# Side-chain changes in a minibinder for a Nocardioides SCP2 domain-containing protein

Let us begin with a serine that sits where a loop of the target turns into a helix, offering a partner both its hydroxyl and its backbone. The target is an SCP2 domain-containing protein from an unclassified Nocardioides, and our sequence may be just one domain of it.

Here is the target: MSFFANAAEVDCYVGGVLRLAAIDPCLGPQLAEASLNLRLVCSDPPACLTVGLFDPVAVGLSDDPMTVDVELACEADFLDGYFRGRHNLVEALARGEVVARGRVSKVLKLIPVIEQTFPYYRRIIAVKDRAAFTAPGAPS

And here is the starting minibinder, 78 residues long: SDLENFAVEVLSQFDKDSNDNMVEQLVSIVKKFATPKQIRRIIKKGEELIAKFKAMPGQEARVAILIKALAEMRKLLQ

In silico complex, binder last:
């Protein structure tokens, strides 16, 4: 039972919020200040997003085995809950719900910037929430 | 434990670019979930990191942030 149907949806919404933040004149520069490559690997569905936090910020699905500064692994449902503001990332890391490999301290530094994206995510994910609400048996 | 291992890993990665917010986040999780015995073990490992980096040239900023983090953790035992 998963919220996202496939990797394309993960990229659309999770990748999408990061791409939207990248063009924001306030958030984009803050994201680029991180100066790190990040890989988000999730399950249910399996998806792998590469996030280059440089100027310009670049986000996309990738199966390229390039070396990254930090890799984060979790269930895809965690990503949805996190960007909705329902989870504490440091707590999830400490409990093993999110597994980090590499420079995890750089993720901690990034958290306050990422949290500023949550309002954007709530707006874009509402599209999927409305579609699911009206889906099976909708008259129109 | 996973918590203890996580905390030590984060401490080992602090450097000149680390800030007070990162310390606050780590200390908050340790405060919420760690037992006093776990906190003492984390502090001991942090002291070992400080000793290691004090022996190396150019690590003064790293040592400073580690000292700050351990001071906050020691407050949790009071």
């Amino acid at each position: 039972m998963s919220f996202f149907a496939n990797a394309a949806e993960v990229d659309c919404y999770v990748g999408g919020v990061l791409r939207l933040a990248a063009i924001d004149p306030c958030l984009g520069p803050q994201l680029a200040e991180a100066s790190l490559n990040l890989r988000l690997v999730c399950s249910d569905p399996p998806a792998c997003l590469t996030v280059g936090l440089f100027d310009p910020v670049a986000v996309g699905l990738s199966d390229d085995p390039m070396t990254v500064d930090v890799e984060l692994a979790c269930e895809a449902d965690f990503l949805d809950g996190y960007f909705r503001g329902r989870h504490n990332l440091v707590e999830a890391l400490a409990r093993g719900e999110v597994v980090a490999r590499g420079r995890v301290s750089k993720v901690l530094k990034l958290i306050p910037v990422i949290e500023q994206t949550f309002p954007y995510y709530r707006r874009i994910i509402a599209v999927k929430d409305r579609a699911a609400f009206t889906a099976p048996g909708a008259p129109s | 434990s996973d918590l203890e291992n996580f905390a030590v890993e984060v401490l080992s990665q602090f450097d000149k670019d680390s800030n007070d917010n990162m310390v606050e986040q780590l200390v908050s999780i340790v405060k919420k979930f760690a037992t006093p015995k776990q906190i003492r073990r984390i502090i001991k490992k942090g002291e070992e990191l400080i000793a290691k980096f004090k022996a190396m040239p150019g690590q003064e900023a790293r040592v400073a942030i580690l000292i700050k983090a351990l001071a906050e953790m020691r407050k949790l035992l009071q």

That serine is the target's Ser105. Nearby, the target presents a hydrophobic patch of Val90, Leu93, Ala94, Val104 and Leu108, along with charged residues such as Glu91, Arg103 and Lys109. The binder meets them with its first two helices and the loop between. Every structure and every change in binding we discuss comes from computer prediction, and none is measured. We compare each mutant with the best design so far, which I call the working design.

Mutant 1. We put valine in place of Leu3, in the binder's first helix, where leucine only grazes the target's Ala94. Under this mutation the interface is predicted to become stronger, so Val3 enters the working design. Valine grazes Ala94 too, while the binder's Lys32 now rests against the target's Glu91. The smaller side chain may let the binder settle differently, though the local contact explains little.

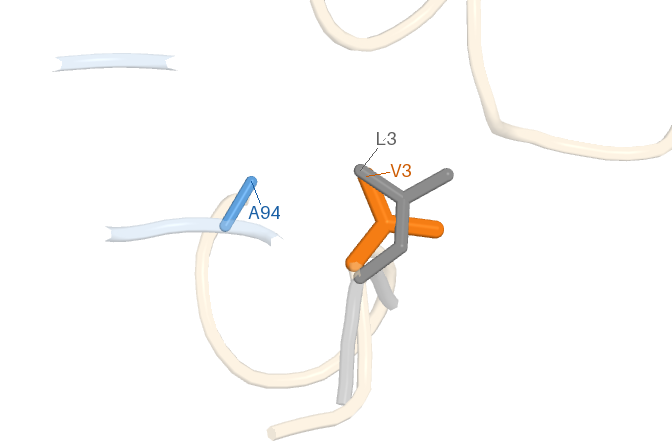
Valine in place of Leu3 near the target's Ala94, with the old side chain gray, the new one orange and target residues blue. In every panel, a dashed line is a polar contact in that particular model; only those that persist from model to model count as bonds in the text.

Mutant 2. Next is histidine in place of Phe6, whose ring extends from the first helix onto the target's Val90, Leu93 and Ala94. Swapped into the working design, it severely impairs predicted binding, and we keep Phe6. No reliable bound arrangement emerges, so we can only infer that a smaller, polar ring suits this hydrophobic patch poorly.

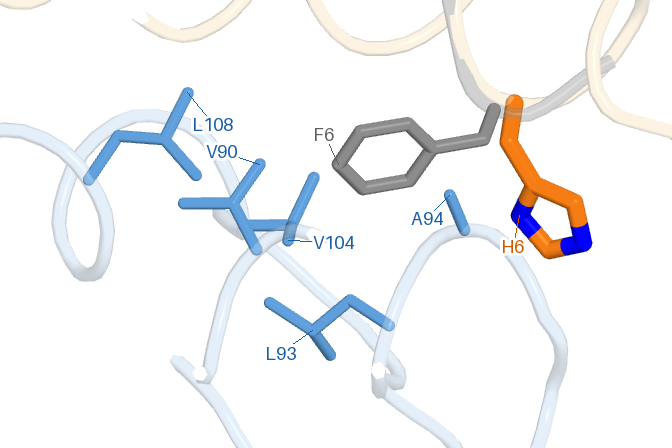
Histidine in place of Phe6, laid onto the earlier design's pose, with the target's Val90, Leu93, Ala94, Val104 and Leu108.

Mutant 3. In the second helix we try arginine in place of Met22, which lies against the target's Ser105, Leu108 and Lys109. Should this mutation be made, recognition of the target is expected to deteriorate sharply, so Met22 stays. The mutant cannot be placed on the target with confidence. A positive charge beside Lys109 is a plausible cause.

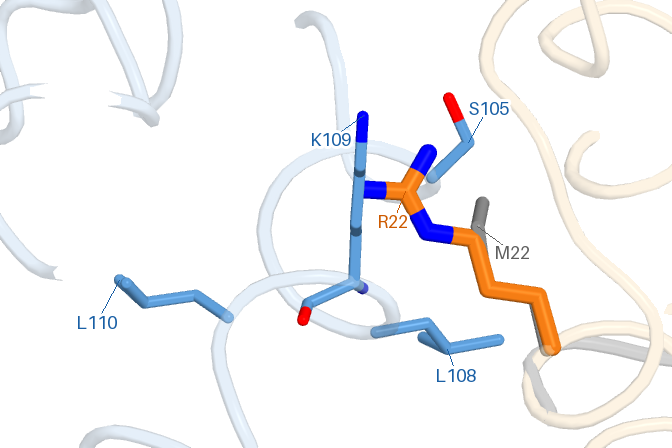
Arginine in place of Met22, laid onto the earlier design's pose, with the target's Ser105, Leu108, Lys109 and Leu110.

Mutant 4. Now take the opposite charge, glutamate in place of Met22, facing the same target residues. Adding it should make binding much weaker, by prediction, and we keep methionine. Glutamate retains only the packing against Lys109. The binder's Glu9 also leaves the target's Val104, and its Gln13 and Gln25 lose hydrogen bonds to the target's Ser105 and Leu108, respectively. Perhaps either charge is costly to shield from water here.

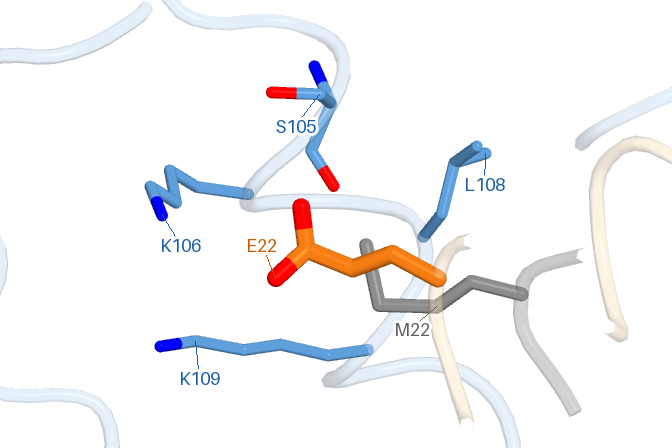
Glutamate in place of Met22, with the target's Ser105, Lys106, Leu108 and Lys109.

Mutant 5. At the start of the first helix we put lysine in place of Asp2, which just brushes the target's Ala94. The modelled interface becomes stronger, and Lys2 is carried forward. Lysine makes light contact with the target's Ala94, Arg95 and Gly96. Its longer reach may help, but such faint contacts do not settle the reason.

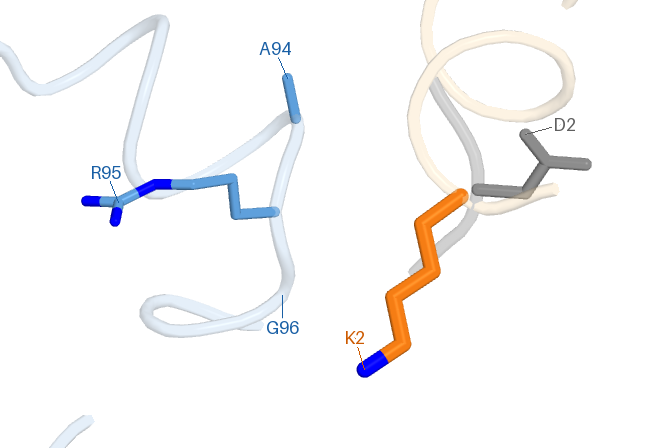
Lysine in place of Asp2, with the target's Ala94, Arg95 and Gly96.

Mutant 6. Consider serine in place of Gln13, in the first helix. The glutamine hydrogen-bonds to the target's backbone at Gly102, Val104 and Ser105 and to the Ser105 side chain. It also lies against Arg103 and Ser105, and its own backbone bonds to Arg103. The swap greatly impairs computed binding, so Gln13 remains. Serine still bonds to Val104 and Ser105, but the bonds to Gly102 and Arg103 go. Elsewhere the binder's Phe14 and Phe33 gain packing, while its Gln25 leaves the target's Val90. Serine is probably too short to span the loop.

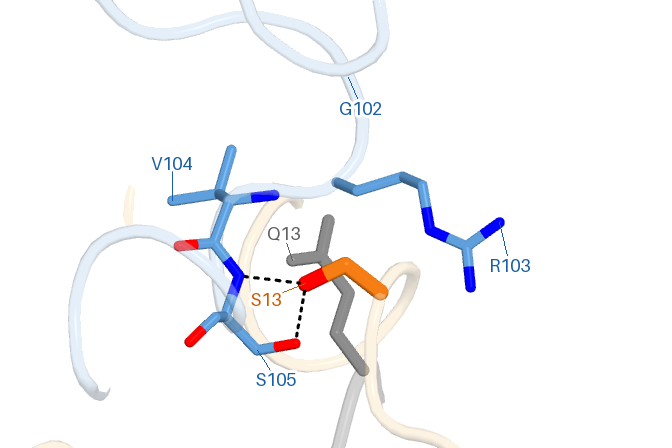
Serine in place of Gln13, with the target's Gly102, Arg103, Val104 and Ser105.

Mutant 7. A helical turn earlier, we try serine in place of Glu9, which leans on the target's Val104. Recognition of the target is predicted to deteriorate badly, and Glu9 stays. Serine scarcely reaches Val104, suggesting that the carbon stem of glutamate supplies useful packing.

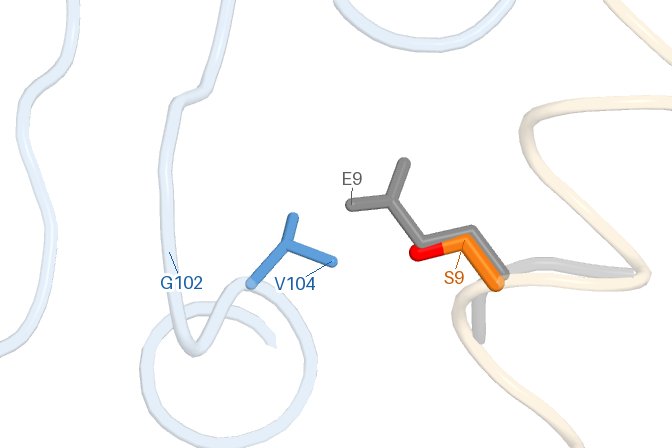
Serine in place of Glu9, with the target's Gly102 and Val104.

Mutant 8. What about aspartate in place of Glu9, the same charge next to the target's Val104? We expect weaker binding from the calculation, and glutamate is retained. Aspartate holds no consistent contact with the target, and the backbone of the binder's Gln13 loses its bond to the target's Arg103. Charge alone seems insufficient without the length.

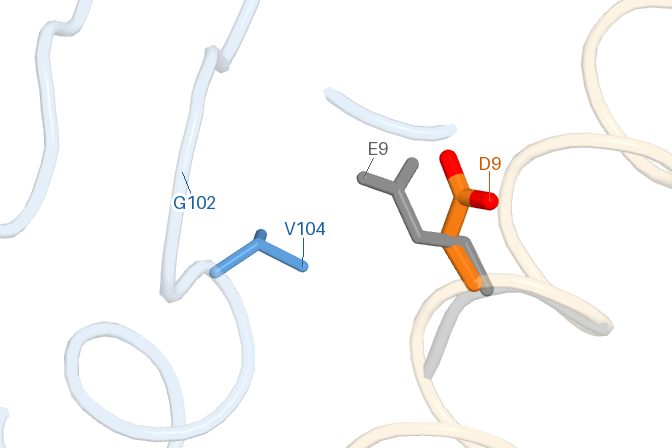
Aspartate in place of Glu9, with the target's Gly102 and Val104.

Mutant 9. With Lys2 now present, we return to glutamate in place of Met22, the neighbor of the target's Ser105, Leu108 and Lys109. The predicted interface becomes far weaker, so the working design stands. Glutamate reaches Leu108 and Lys109 but loses Ser105. The binder's Gln13 gains a backbone bond to that serine, while its Gln25 loses the bond to Leu108. Again, the charge is the likely burden.

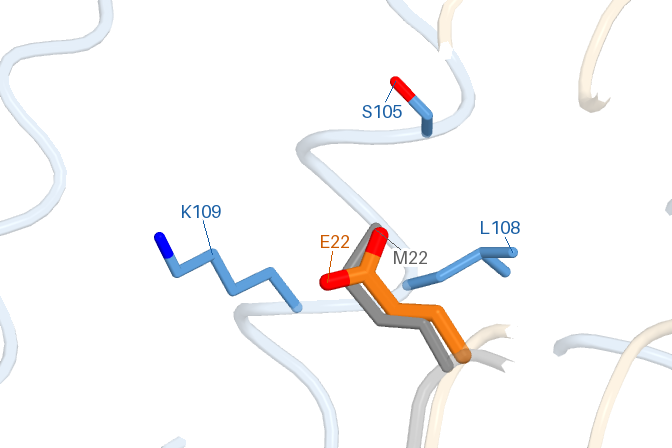
Glutamate in place of Met22, with the target's Ser105, Leu108 and Lys109.

Mutant 10. Here is histidine in place of Gln13, the residue that hydrogen-bonds along the target from Gly102 to Ser105. In the working design it drastically impairs modelled binding, and we keep glutamine. There is no trustworthy complex to inspect. Presumably a rigid ring cannot position its donors and acceptors as the flexible amide side chain does.

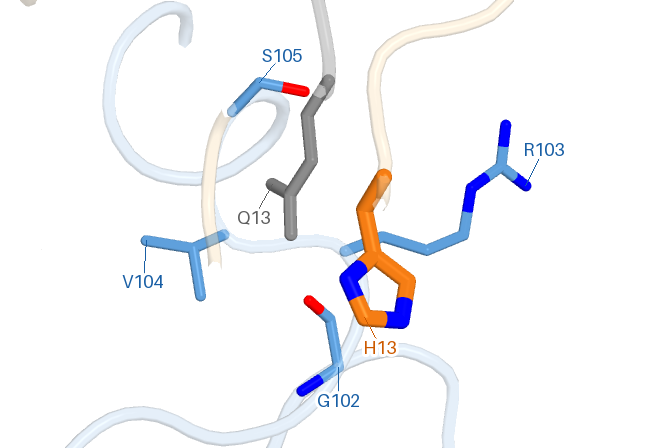
Histidine in place of Gln13, laid onto the earlier design's pose, with the target's Gly102, Arg103, Val104 and Ser105.

Mutant 11. We put tyrosine in place of Glu9, which rests on the target's Val104. Should we make this change, computed recognition deteriorates steeply, so Glu9 remains. Tyrosine keeps the Val104 packing and even bonds to the backbone of the target's Gly102, but the binder's Gln13 loses its backbone bond to the target's Arg103. The bulky ring may disturb its neighbor, so a new hydrogen bond need not be a net gain.

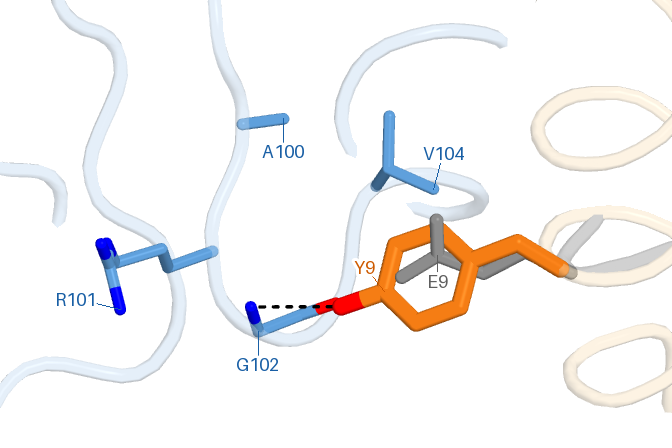
Tyrosine in place of Glu9, with the target's Ala100, Arg101, Gly102 and Val104.

Mutant 12. In the second helix we try valine in place of Phe33, which by now lies against the target's Glu91 and Arg95. Adding it is predicted to make binding tighter, and Val33 joins the working design. Valine keeps the Arg95 contact, and the binder's Val3 gains a backbone-to-backbone hydrogen bond with the target's Ala94. Meanwhile the binder's Val10 leaves the target's Leu108, and its Asp15 loses a salt bridge to the target's Lys106. Less bulk may let this end of the binder sit closer.

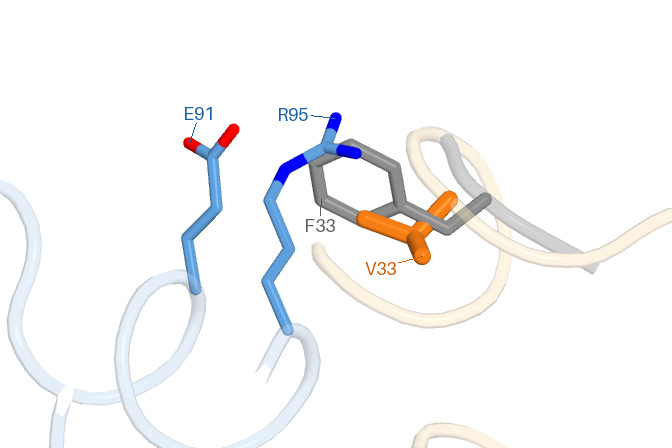
Valine in place of Phe33, with the target's Glu91 and Arg95.

Mutant 13. Next door comes tyrosine in place of Lys32, which lies along the target's Glu91 and forms a salt bridge with it. Under this mutation the interface is expected to become much weaker, and Lys32 stays. The binder's placement is too uncertain to read, but losing the charge pair is a reasonable explanation.

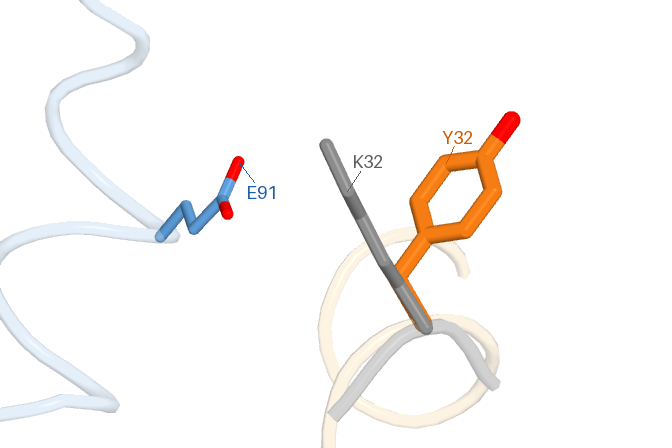
Tyrosine in place of Lys32, laid onto the earlier design's pose, with the target's Glu91.

Mutant 14. Now we put alanine in place of Val3, which touches the target's Ala94 and bonds to its backbone. The swap leaves predicted binding about the same, and we stay with Val3. Alanine gives up the packing but preserves the backbone bond, so side-chain contact here appears to matter little.

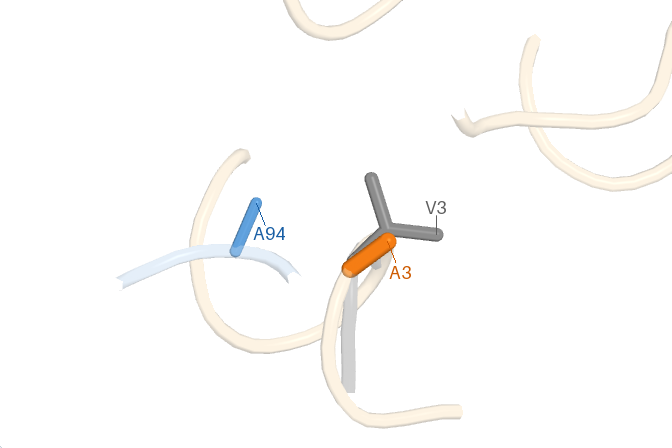
Alanine in place of Val3, with the target's Ala94.

Mutant 15. Early in the second helix we try valine in place of Asn21, which only skims the target's Pro112. Recognition is expected to deteriorate, so Asn21 is kept. Valine does settle against Pro112, and the binder's Phe14 and Asp15 gain contacts with the target's Ser105 and Lys106, respectively. However, the binder's Gln25 trades its hydrogen bond to the target's Leu108 backbone for simple packing, a loss that may outweigh those gains.

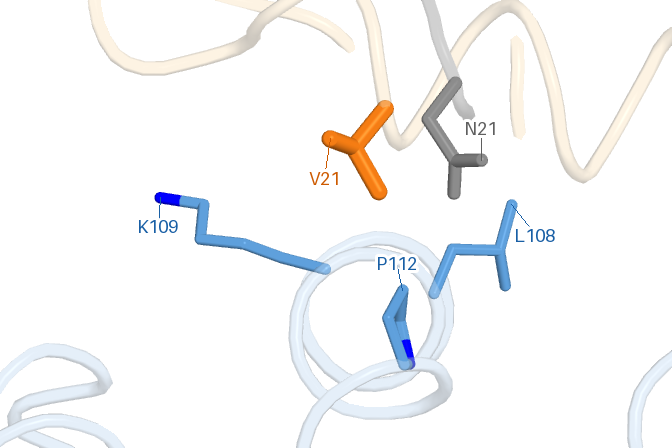
Valine in place of Asn21, with the target's Leu108, Lys109 and Pro112.

Mutant 16. With Val33 on board, we revisit glutamate in place of Met22, still set against the target's Ser105, Leu108 and Lys109. Adding it makes computed binding far weaker, and methionine stays. Glutamate holds Leu108 and Lys109 and loses Ser105, with no contacts changing elsewhere. That points to a local problem, probably the charge and the missing Ser105 contact.

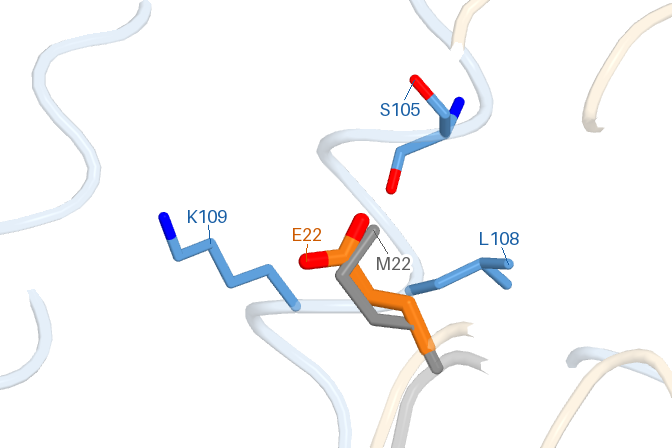
Glutamate in place of Met22, beside the target's Ser105, Leu108 and Lys109.

Mutant 17. Further along the second helix, we put alanine in place of Ile29, which sits on the target's Val90 and Glu91. The interface is predicted to become stronger, and Ala29 is carried forward. Alanine keeps those same partners, and the binder's Val33 now reaches the target's Ala94. A methyl group seems enough here and may allow a closer approach.

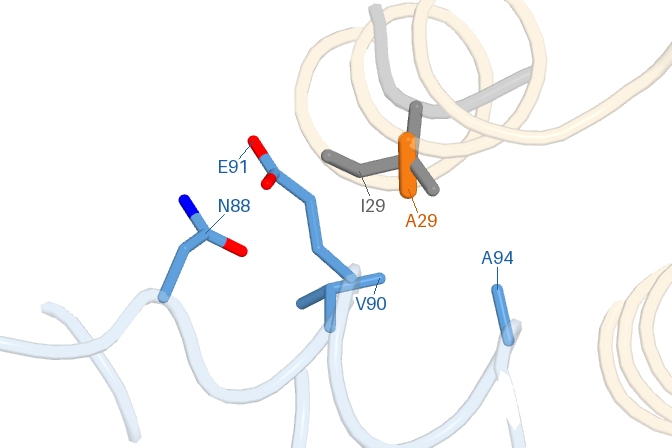
Alanine in place of Ile29, with the target's Asn88, Val90, Glu91 and Ala94.

Mutant 18. Consider glutamine in place of Met22, at its contact with the target's Ser105, Leu108 and Lys109. Swapped in, it does not appreciably alter modelled binding, so the working design keeps Met22. Glutamine lies against Leu108 and Lys109 and hydrogen-bonds to the Ser105 backbone. Since it is shaped much like glutamate, we can infer that this position tolerates polarity and objects to charge.

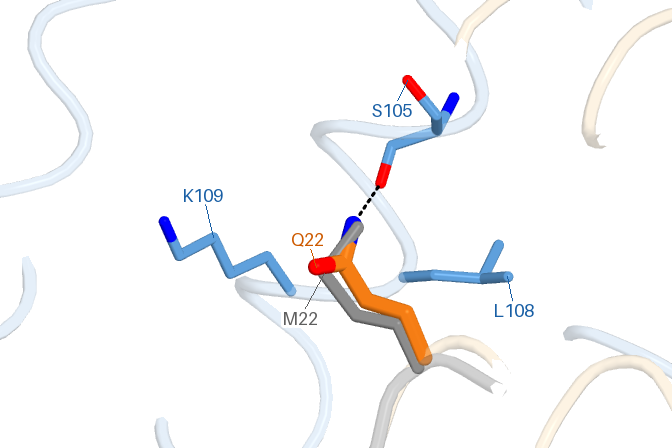
Glutamine in place of Met22, with the target's Ser105, Leu108 and Lys109.

Mutant 19. We put valine in place of Phe6, the ring covering the target's Val90, Leu93 and Ala94. With this mutation, predicted recognition deteriorates greatly, and Phe6 stays. Valine touches Leu93 and Ala94 but misses Val90, while the binder's Lys2 and Gln25 come away from the target's Arg95 and Val90, respectively. The patch apparently needs size as well as hydrophobicity.

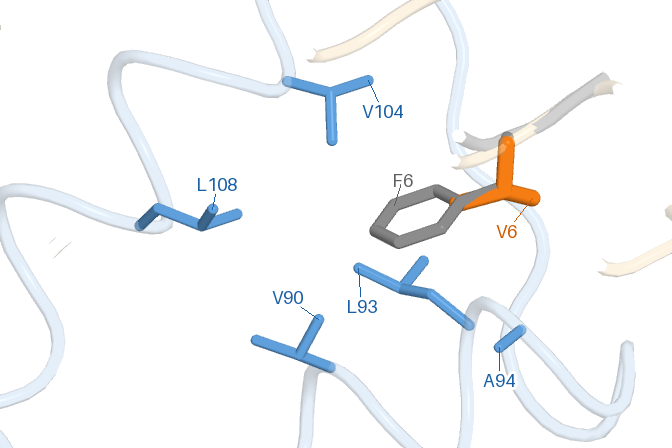
Valine in place of Phe6, with the target's Val90, Leu93, Ala94, Val104 and Leu108.

The best design of the series is therefore mutant 17, carrying lysine in place of Asp2, valine in place of Leu3, alanine in place of Ile29 and valine in place of Phe33. Its predicted binding is far better than that of the start, and its interface is modelled with confidence.

Here is its sequence: SKVENFAVEVLSQFDKDSNDNMVEQLVSAVKKVATPKQIRRIIKKGEELIAKFKAMPGQEARVAILIKALAEMRKLLQ

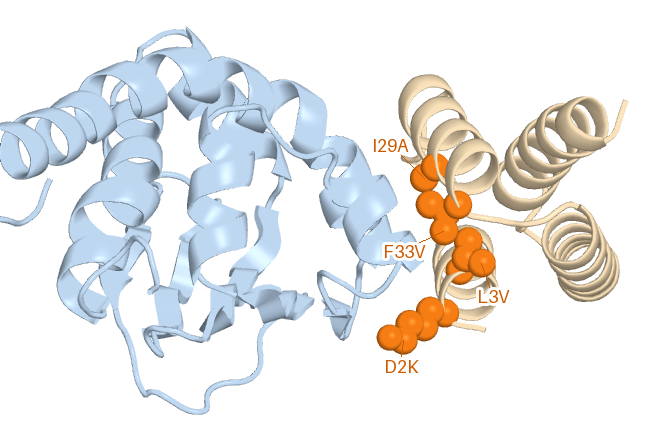
The whole final complex, with the target pale blue, the binder pale orange and the side chains that differ from the start as orange spheres.

So what does this target want? The predictions favor a large hydrophobic ring at binder position 6, over the target's Val90, Leu93 and Ala94, and a glutamine at 13 to bond along the backbone leading into the target's Ser105. They favor a long, neutral side chain at 22, either methionine or glutamine, and a lysine at 32 to pair with the target's Glu91. Glutamate is the best residue tried at 9, although it is not among the final design's steady contacts. In support, the binder's Asp15, Asp17 and Gln25 make polar links to the target's Arg103, Lys109 and Leu108, respectively.

Facing the target helix that runs through Val90 and Arg95, the predictions favor modest side chains on the binder: valine or alanine at 3, alanine at 29 and valine at 33. They also prefer lysine to aspartate at 2. They argue against charge at 22, a smaller or polar residue at 6, shorter or bulkier replacements at 9 and 13, tyrosine at 32, and valine at 21, where added packing comes with the loss of a hydrogen bond to the target's backbone.